# Side-chain swaps in a minibinder against 2-deoxy-scyllo-inosamine dehydrogenase

The starting design is a 91-residue minibinder that rests its third and fourth helices against a bacterial enzyme, 2-deoxy-scyllo-inosamine dehydrogenase. Every structure and every verdict on binding here comes from a computed prediction, not a measurement.

Target sequence: MRAVTLFGGDLRFVDTHSAPTTVANESIVDVRLVGICETDLQLVRGYMDFEGVLGHEFVGIAADGPLQGERVVGEINCPCGNCDYCNSGVGNHCPNRTVLGILNRDGAFADQLQLPHLNLHRVPDNVPDELAVFTEPLAAAFQIPAQIDVTQFQNVAVMGCGRLGFLCAQVLASHGCNVTGIDKHAYKLALLEQLEYSIDTLLLDDALQNFIPRYDLVIDCTGSPTGLETALKFVKPHGVVVMKTTISTAHQLSLAAVVIHEITILGSRCGPFKPALQALANESINVQPLIADIVPLEDAVDAFQRAQQGTLKILLDVSGDHCETEEEEQADSESEQDTDNAE

Starting binder sequence: GIKEKYDEIVEAVNKYFEEEKDEILEELFDKIKELLGELISEGLDEEGKKTLRQLVDVQGQLYTYIEENSTDERLKDIGDMADDLIAEILN

Predicted complex (target, then binder):
Amino acid sequence: MRAVTLFGGDLRFVDTHSAPTTVANESIVDVRLVGICETDLQLVRGYMDFEGVLGHEFVGIAADGPLQGERVVGEINCPCGNCDYCNSGVGNHCPNRTVLGILNRDGAFADQLQLPHLNLHRVPDNVPDELAVFTEPLAAAFQIPAQIDVTQFQNVAVMGCGRLGFLCAQVLASHGCNVTGIDKHAYKLALLEQLEYSIDTLLLDDALQNFIPRYDLVIDCTGSPTGLETALKFVKPHGVVVMKTTISTAHQLSLAAVVIHEITILGSRCGPFKPALQALANESINVQPLIADIVPLEDAVDAFQRAQQGTLKILLDVSGDHCETEEEEQADSESEQDTDNAE
Amino acid sequence: GIKEKYDEIVEAVNKYFEEEKDEILEELFDKIKELLGELISEGLDEEGKKTLRQLVDVQGQLYTYIEENSTDERLKDIGDMADDLIAEILN
């Protein structure tokens, strides 16, 4: 089958990769569309020494199992089912887990992938593939309200308004928070201003050179080794800092402010798929502005180079019908009447 | 105004490439000039929103390329002029 593989640090598109075979309690999924994530870029750089097929953000059709024939998205942590973590309901942290396209399991950048039946979620019929593929990263943003009661916080900052920060800002706004997006660059803040939610925007340099505003909750989505230090400047006493950044670079930081101001620091990773799918289906979260391009799976090596340059989300078309078909179908079905009346 | 700031960006890019050669930078700046011009003329309707998404993508590529491949402060200054113009168009 076609696949995008990483072996010995060598990223390749191949058409000779072995397809998955039937495993008890797991489904084979025919992949339709996938997204390139920062984690994929870090794996190419040697993070976790992963070898195999990359990719963990997908939409596909279940080829077998309880959801056979349905469009599906999937949770990436595959627990062993037999350890104390699994038996106590903390299976996402199972020490024997595999992780789709990240840890000891071939990923989504291929014609087929394989996941446990329980990891798969049916995509609502009114959610197109281009939106559904964002379910995993959107679920990560929904982990914040799953971990803490965000309705108790009035003023919230999201630091780093790239791909994940954009999602976190909307999730918090959808829960009634007064959200400010903070970023070094105006062009990233521009996408927040296109949303139906009234999200305030603030350039980081303006915030640090004038009066430093304070927030009840600060989300660090910067991907920067100094992100936590900066977040601590923006959080109020008794406030919460949520860390959504994982980086390999160490940074030294005094924790005196954490003690003196009684700050809570919370790690946050993967999240619940149900609220993410519901938000896409009822259109309370808009992911469309995050799509930079959709390119064929065969162009994955070039797409990874483009993604390393700080682009928005690049999607890889596996099924072969996402690059042009949706716009052509809508234009064709309506264009005959519009063509007769057009200048 | 916005038109004057756009013209300043175009002039600064042209001056840079009178002295320097970089095909990747030329493509990036050509695309930025094109997308800024479209956004200024179209505004923020559905076509303008598509133009803005493309501009966000290319602007990010420019900053990443400069950071990884140059110590020339003129490039960062031109990038910042474009970023400031994006912010002004959206206000």

Both helices meet the target's Tyr187, which is surrounded by binder residues Val56, Gln59, Tyr63 and Ile86. From helix 4, Asp83 hydrogen-bonds to the backbone of target Ala186 and Tyr187, and Leu90 rests on Ala190. Helix 3 also reaches a second stretch of the target: Arg53 lies against Pro289, while Asp57 and Thr64 hydrogen-bond to the backbone of Leu312 and Gln309, respectively.

## Helix 3 and the loop before it

The first mutant carries Q61L, replacing a helix 3 glutamine that lies against target Gln309. The predicted affinity conferred by Q61L trails that of the starting design by a wide margin. The mutant cannot be placed reliably on the target, so its contacts are unknown. Leucine is close to glutamine in size but cannot hydrogen-bond through its side chain, which suggests that polarity matters here. Gln61 stays.

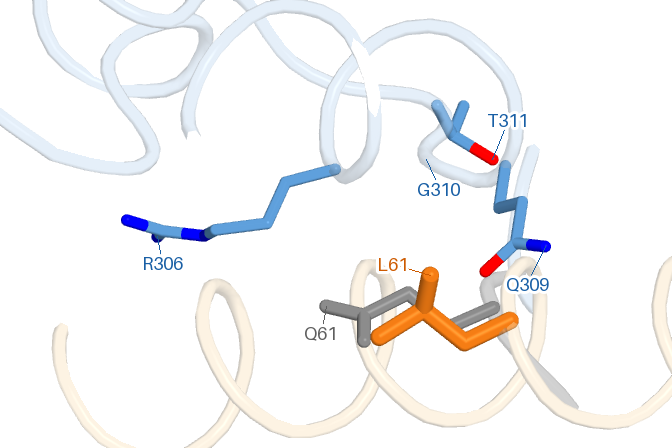
The Q61L swap beside target Arg306, Gln309, Gly310 and Thr311, with the old side chain in gray, the new one in orange and target residues in blue. Dashes in these pictures mark polar contacts in a single prediction; a bond that most other predictions lack is treated as absent in the text.

L44E puts an acid in place of a binder loop leucine that only grazes target Gln194. According to the structural model, L44E leaves binding to the target essentially unaffected. Glu44 finds no lasting partner, and the hydrogen bond from binder Thr64 to the Gln309 backbone disappears. Position 44 is probably too peripheral for its chemistry to count for much, and the swap is not kept.

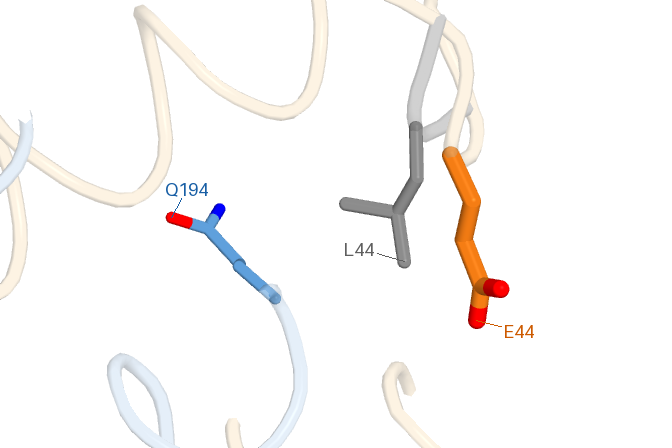
The L44E swap, shown with target Gln194.

## The face of helix 4

I86L changes the shape, but not the size, of a helix 4 side chain that leans on target Tyr187. In this binder, I86L is predicted to boost binding. Leu86 meets the same tyrosine, so the contacts alone do not explain the gain. Leucine branches farther from the backbone and generally suits a helix better than isoleucine, and it may also fit the ring more comfortably. This mutant becomes the best design so far.

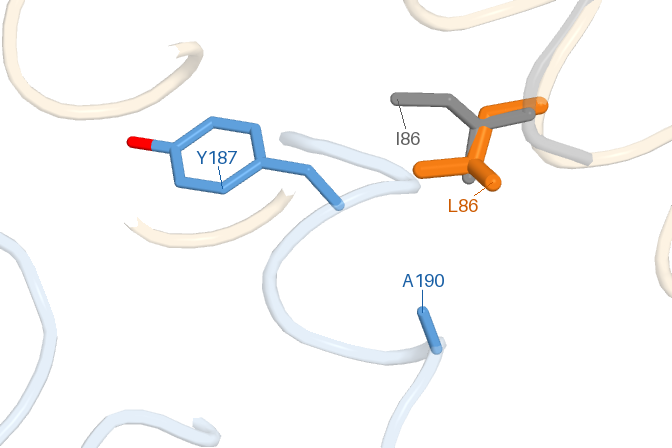
The I86L swap beside target Tyr187 and Ala190.

The next mutant combines E68Q and A87F. Glu68, on helix 3, has no consistent contact with the target, and Ala87, on helix 4, just brushes target Ala186. The computed affinity conferred by the pair exceeds that of the best design so far. Gln68 still lacks a steady partner, whereas Phe87 spreads across target Ala186, Leu189 and Leu203. Covering this hydrophobic patch is the likelier source of the gain, although this mutant cannot separate the two swaps. Both are carried forward.

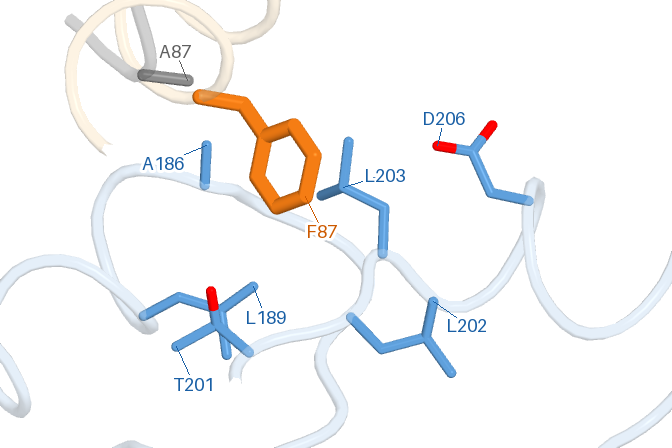
The A87F swap with target Ala186, Leu189, Thr201, Leu202, Leu203 and Asp206.

## The middle of helix 3

V56F enlarges a binder valine nestled against target Tyr187 and Leu191. According to the structural model, V56F sharply decreases binding to the target. No dependable bound arrangement emerges. Valine sits in the heart of the interface, where a phenyl ring may simply have no room, and the binder keeps Val56.

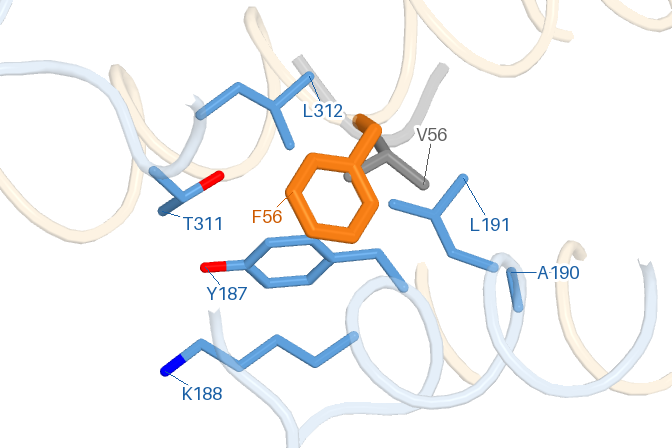
The V56F swap among target Tyr187, Lys188, Ala190, Leu191, Thr311 and Leu312.

Q61M replaces binder Gln61, which now makes only light contact with target Gln309. In this binder, Q61M is expected to reduce binding greatly. The position of the mutant on the target is uncertain, and the swap is dropped. Flexible methionine fails as branched leucine does, which points to the missing polar amide more than to shape, though so faint a contact does not account for so large a loss.

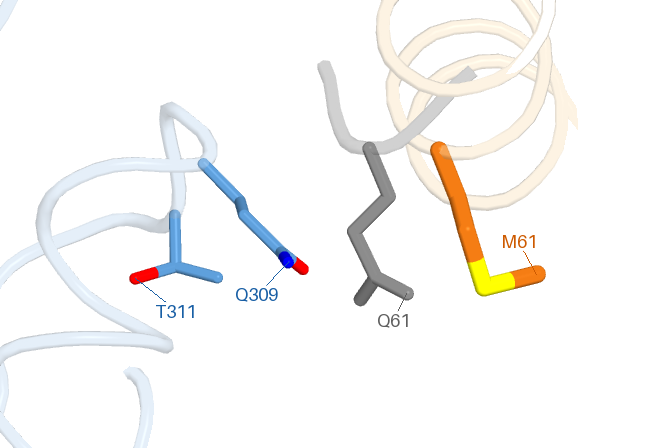
The Q61M mutant overlaid on the earlier design's pose, with target Gln309 and Thr311.

L52F and D57E together enlarge two helix 3 residues. Leu52 rests on target Ala190, and Asp57 skims Thr311 and Leu312. The modelled affinity of this double mutant falls far below that of the best design so far. It settles into no trustworthy docking geometry. Either the ring or the longer acid could crowd the target, and the loss cannot be assigned to one of them. Neither is kept.

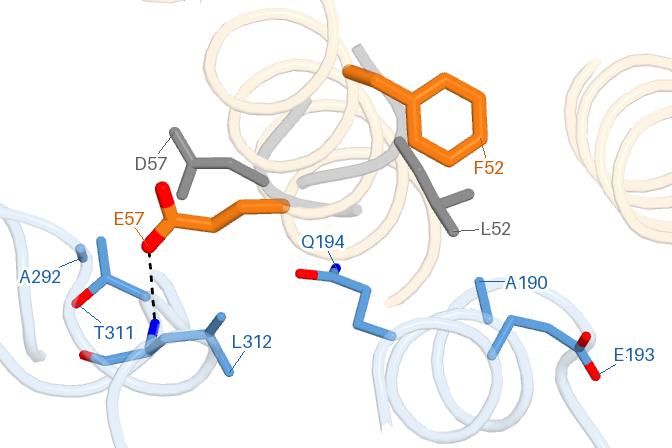
The L52F and D57E swaps with target Ala190, Glu193, Gln194, Ala292, Thr311 and Leu312.

G60I adds a branched hydrophobic side chain where the binder's glycine scarcely reaches target Tyr187 and Gln309. According to the structural model, G60I increases binding to the target. Ile60 spans from Tyr187 to the target loop of Gly310, Thr311 and Leu312. Elsewhere, binder Thr64 gains contact with Gly310, and Arg53 trades its packing against Pro289 for hydrogen bonds to the backbone of Pro289 and Ile291. Isoleucine appears to fill a gap, and replacing glycine may also steady the helix. The swap joins the best design so far.

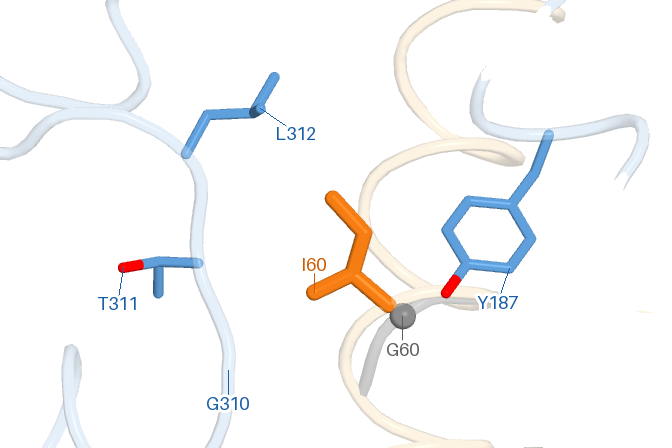
The G60I swap beside target Tyr187, Gly310, Thr311 and Leu312.

## Both helices, around target Tyr187 and its flanks

I60K and L86Q make two hydrophobic binder positions polar. Ile60 contacts target Tyr187 and the Gly310 to Leu312 loop, while Leu86 lies against Ala186 and Tyr187. In this binder, the pair is predicted to reduce binding severely. Lys60 hydrogen-bonds to the backbone of Gly310 and Thr311, but it gives up Leu312 and brings its positive charge close to target Arg163. Gln86 retains only Tyr187, and binder Arg53 loses its bonds to the target backbone. Charge repulsion and the cost of burying polar groups are both plausible causes, and neither swap is tested alone. Ile60 and Leu86 remain.

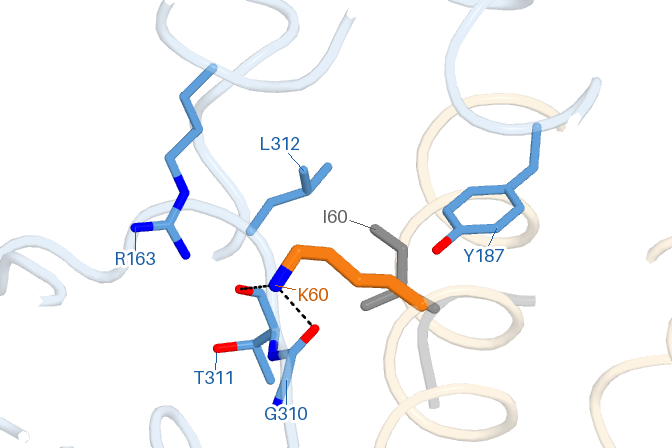
The I60K swap with target Arg163, Tyr187, Gly310, Thr311 and Leu312.

F87I exchanges the binder ring that now covers target Ala186, Leu189, Thr201 and Leu203 for an aliphatic side chain. The predicted affinity conferred by F87I lags far behind that of the best design so far. Ile87 reaches only Ala186. Other contacts shift too: binder Asp83 leaves His185, and Leu52 moves from Ala190 to Gln194. Hydrophobic character alone seems insufficient without the reach to cover the patch, so Phe87 stays.

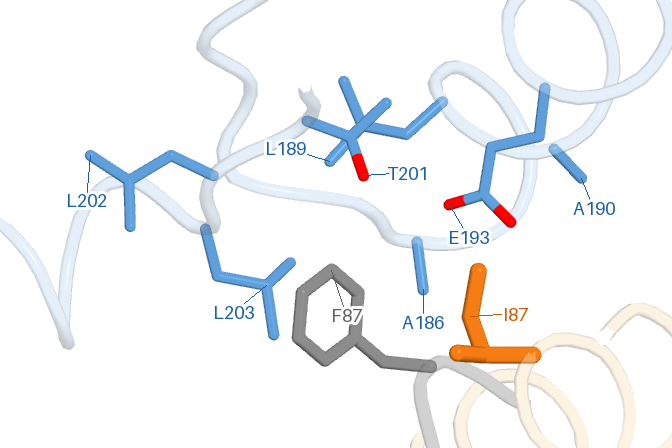
The F87I swap with target Ala186, Leu189, Ala190, Glu193, Thr201, Leu202 and Leu203.

R53L replaces the helix 3 arginine that hydrogen-bonds to the backbone of target Pro289 and Ile291. According to the structural model, R53L leaves binding about where it was. Leu53 lies against target Gln194 and Pro289, and its neighbor Leu52 picks up Glu193. The new packing may offset the lost hydrogen bonds, or those bonds may contribute little. The best design so far keeps Arg53.

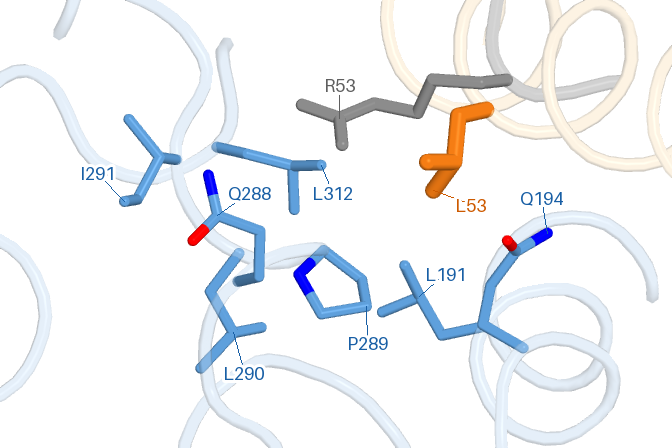
The R53L swap among target Leu191, Gln194, Gln288, Pro289, Leu290, Ile291 and Leu312.

L86F introduces an aromatic ring where binder Leu86 meets target Ala186 and Tyr187. In this binder, L86F is computed to weaken binding substantially. Phe86 keeps Tyr187 but contacts Ala190 in place of Ala186, while binder Leu52 loses Ala190 and Leu90 loses Glu193. The ring probably takes up more space than the site offers and disturbs its neighbors. Leu86 is retained.

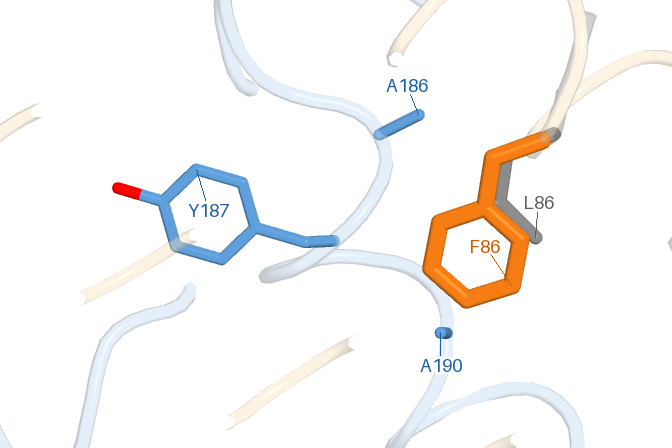
The L86F swap beside target Ala186, Tyr187 and Ala190.

F87L substitutes leucine for the binder phenylalanine that bridges target Ala186 and Leu189, on a helix, and Thr201 and Leu203, on a strand. The expected affinity conferred by F87L falls far short of that of the best design so far. Leu87 holds Ala186 and Leu203 but misses Leu189 and Thr201, and binder Arg53 loses its hydrogen bonds to the target. Together with the isoleucine result, this suggests that the patch needs the broad face of a ring. The swap is discarded.

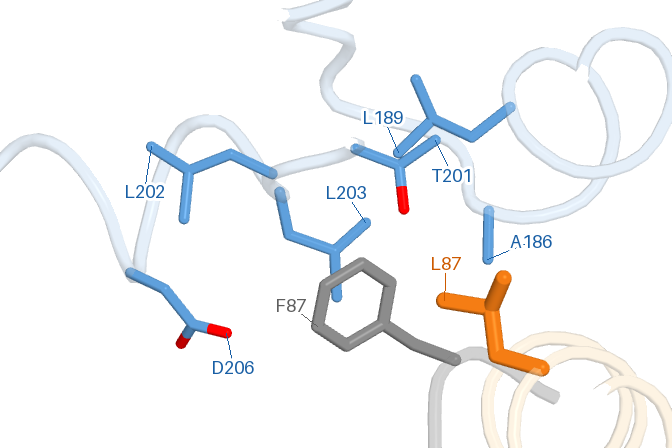
The F87L swap with target Ala186, Leu189, Thr201, Leu202, Leu203 and Asp206.

G79A adds a methyl group to a helix 4 glycine that has no regular contact with the target. According to the structural model, G79A strengthens binding. Ala79 has no steady partner either, and the only new contact is between binder Leu52 and target Glu193, so the contacts offer little explanation. Alanine favors a helix much more than glycine does and may firm up the segment that presents Asp83, Leu86 and Phe87. The swap is kept.

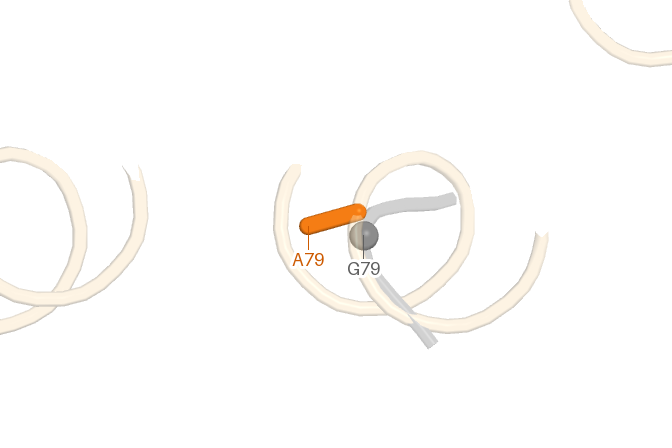
The G79A swap, with no target residue near enough to be drawn.

## The assembled interface

The best design overall carries G60I, E68Q, G79A, I86L and A87F. Its predicted binding is far better than that of the starting design, and its interface is modelled with confidence. In this complex, binder Gln68 hydrogen-bonds to the backbone of target Gln308, and the backbone of binder Lys49 bonds to Gln194.

Final binder sequence: GIKEKYDEIVEAVNKYFEEEKDEILEELFDKIKELLGELISEGLDEEGKKTLRQLVDVQIQLYTYIEQNSTDERLKDIADMADDLLFEILN

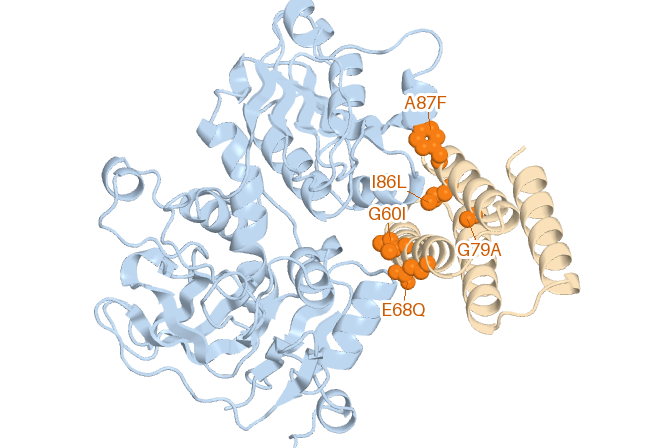
The whole final complex, with the target in pale blue, the binder in pale orange and the side chains that differ from the start as orange spheres.

The predictions favor a binder that encloses target Tyr187 with closely fitted side chains and covers the surfaces on either side. On helix 3, that means a compact valine at 56 and an isoleucine at 60 reaching the target's Gly310 to Leu312 loop. On helix 4, it means leucine at 86 and an aromatic phenylalanine at 87 extending to target Leu189 and Leu203. Binder Gln59, Tyr63 and Asp83 engage Tyr187 in both the starting and final designs, although no swap tests them. The predictions also favor polar glutamine at 61 and helix-forming alanine at 79, while positions 44 and 53 tolerate the swaps tried.

They disfavor phenylalanine at binder positions 56 and 86, smaller aliphatic residues at 87, and leucine or methionine at 61. On the evidence of paired swaps only, they also argue against enlarging 52 and 57 together, and against combining a polar residue at 86 with a positive charge at 60, close to target Arg163.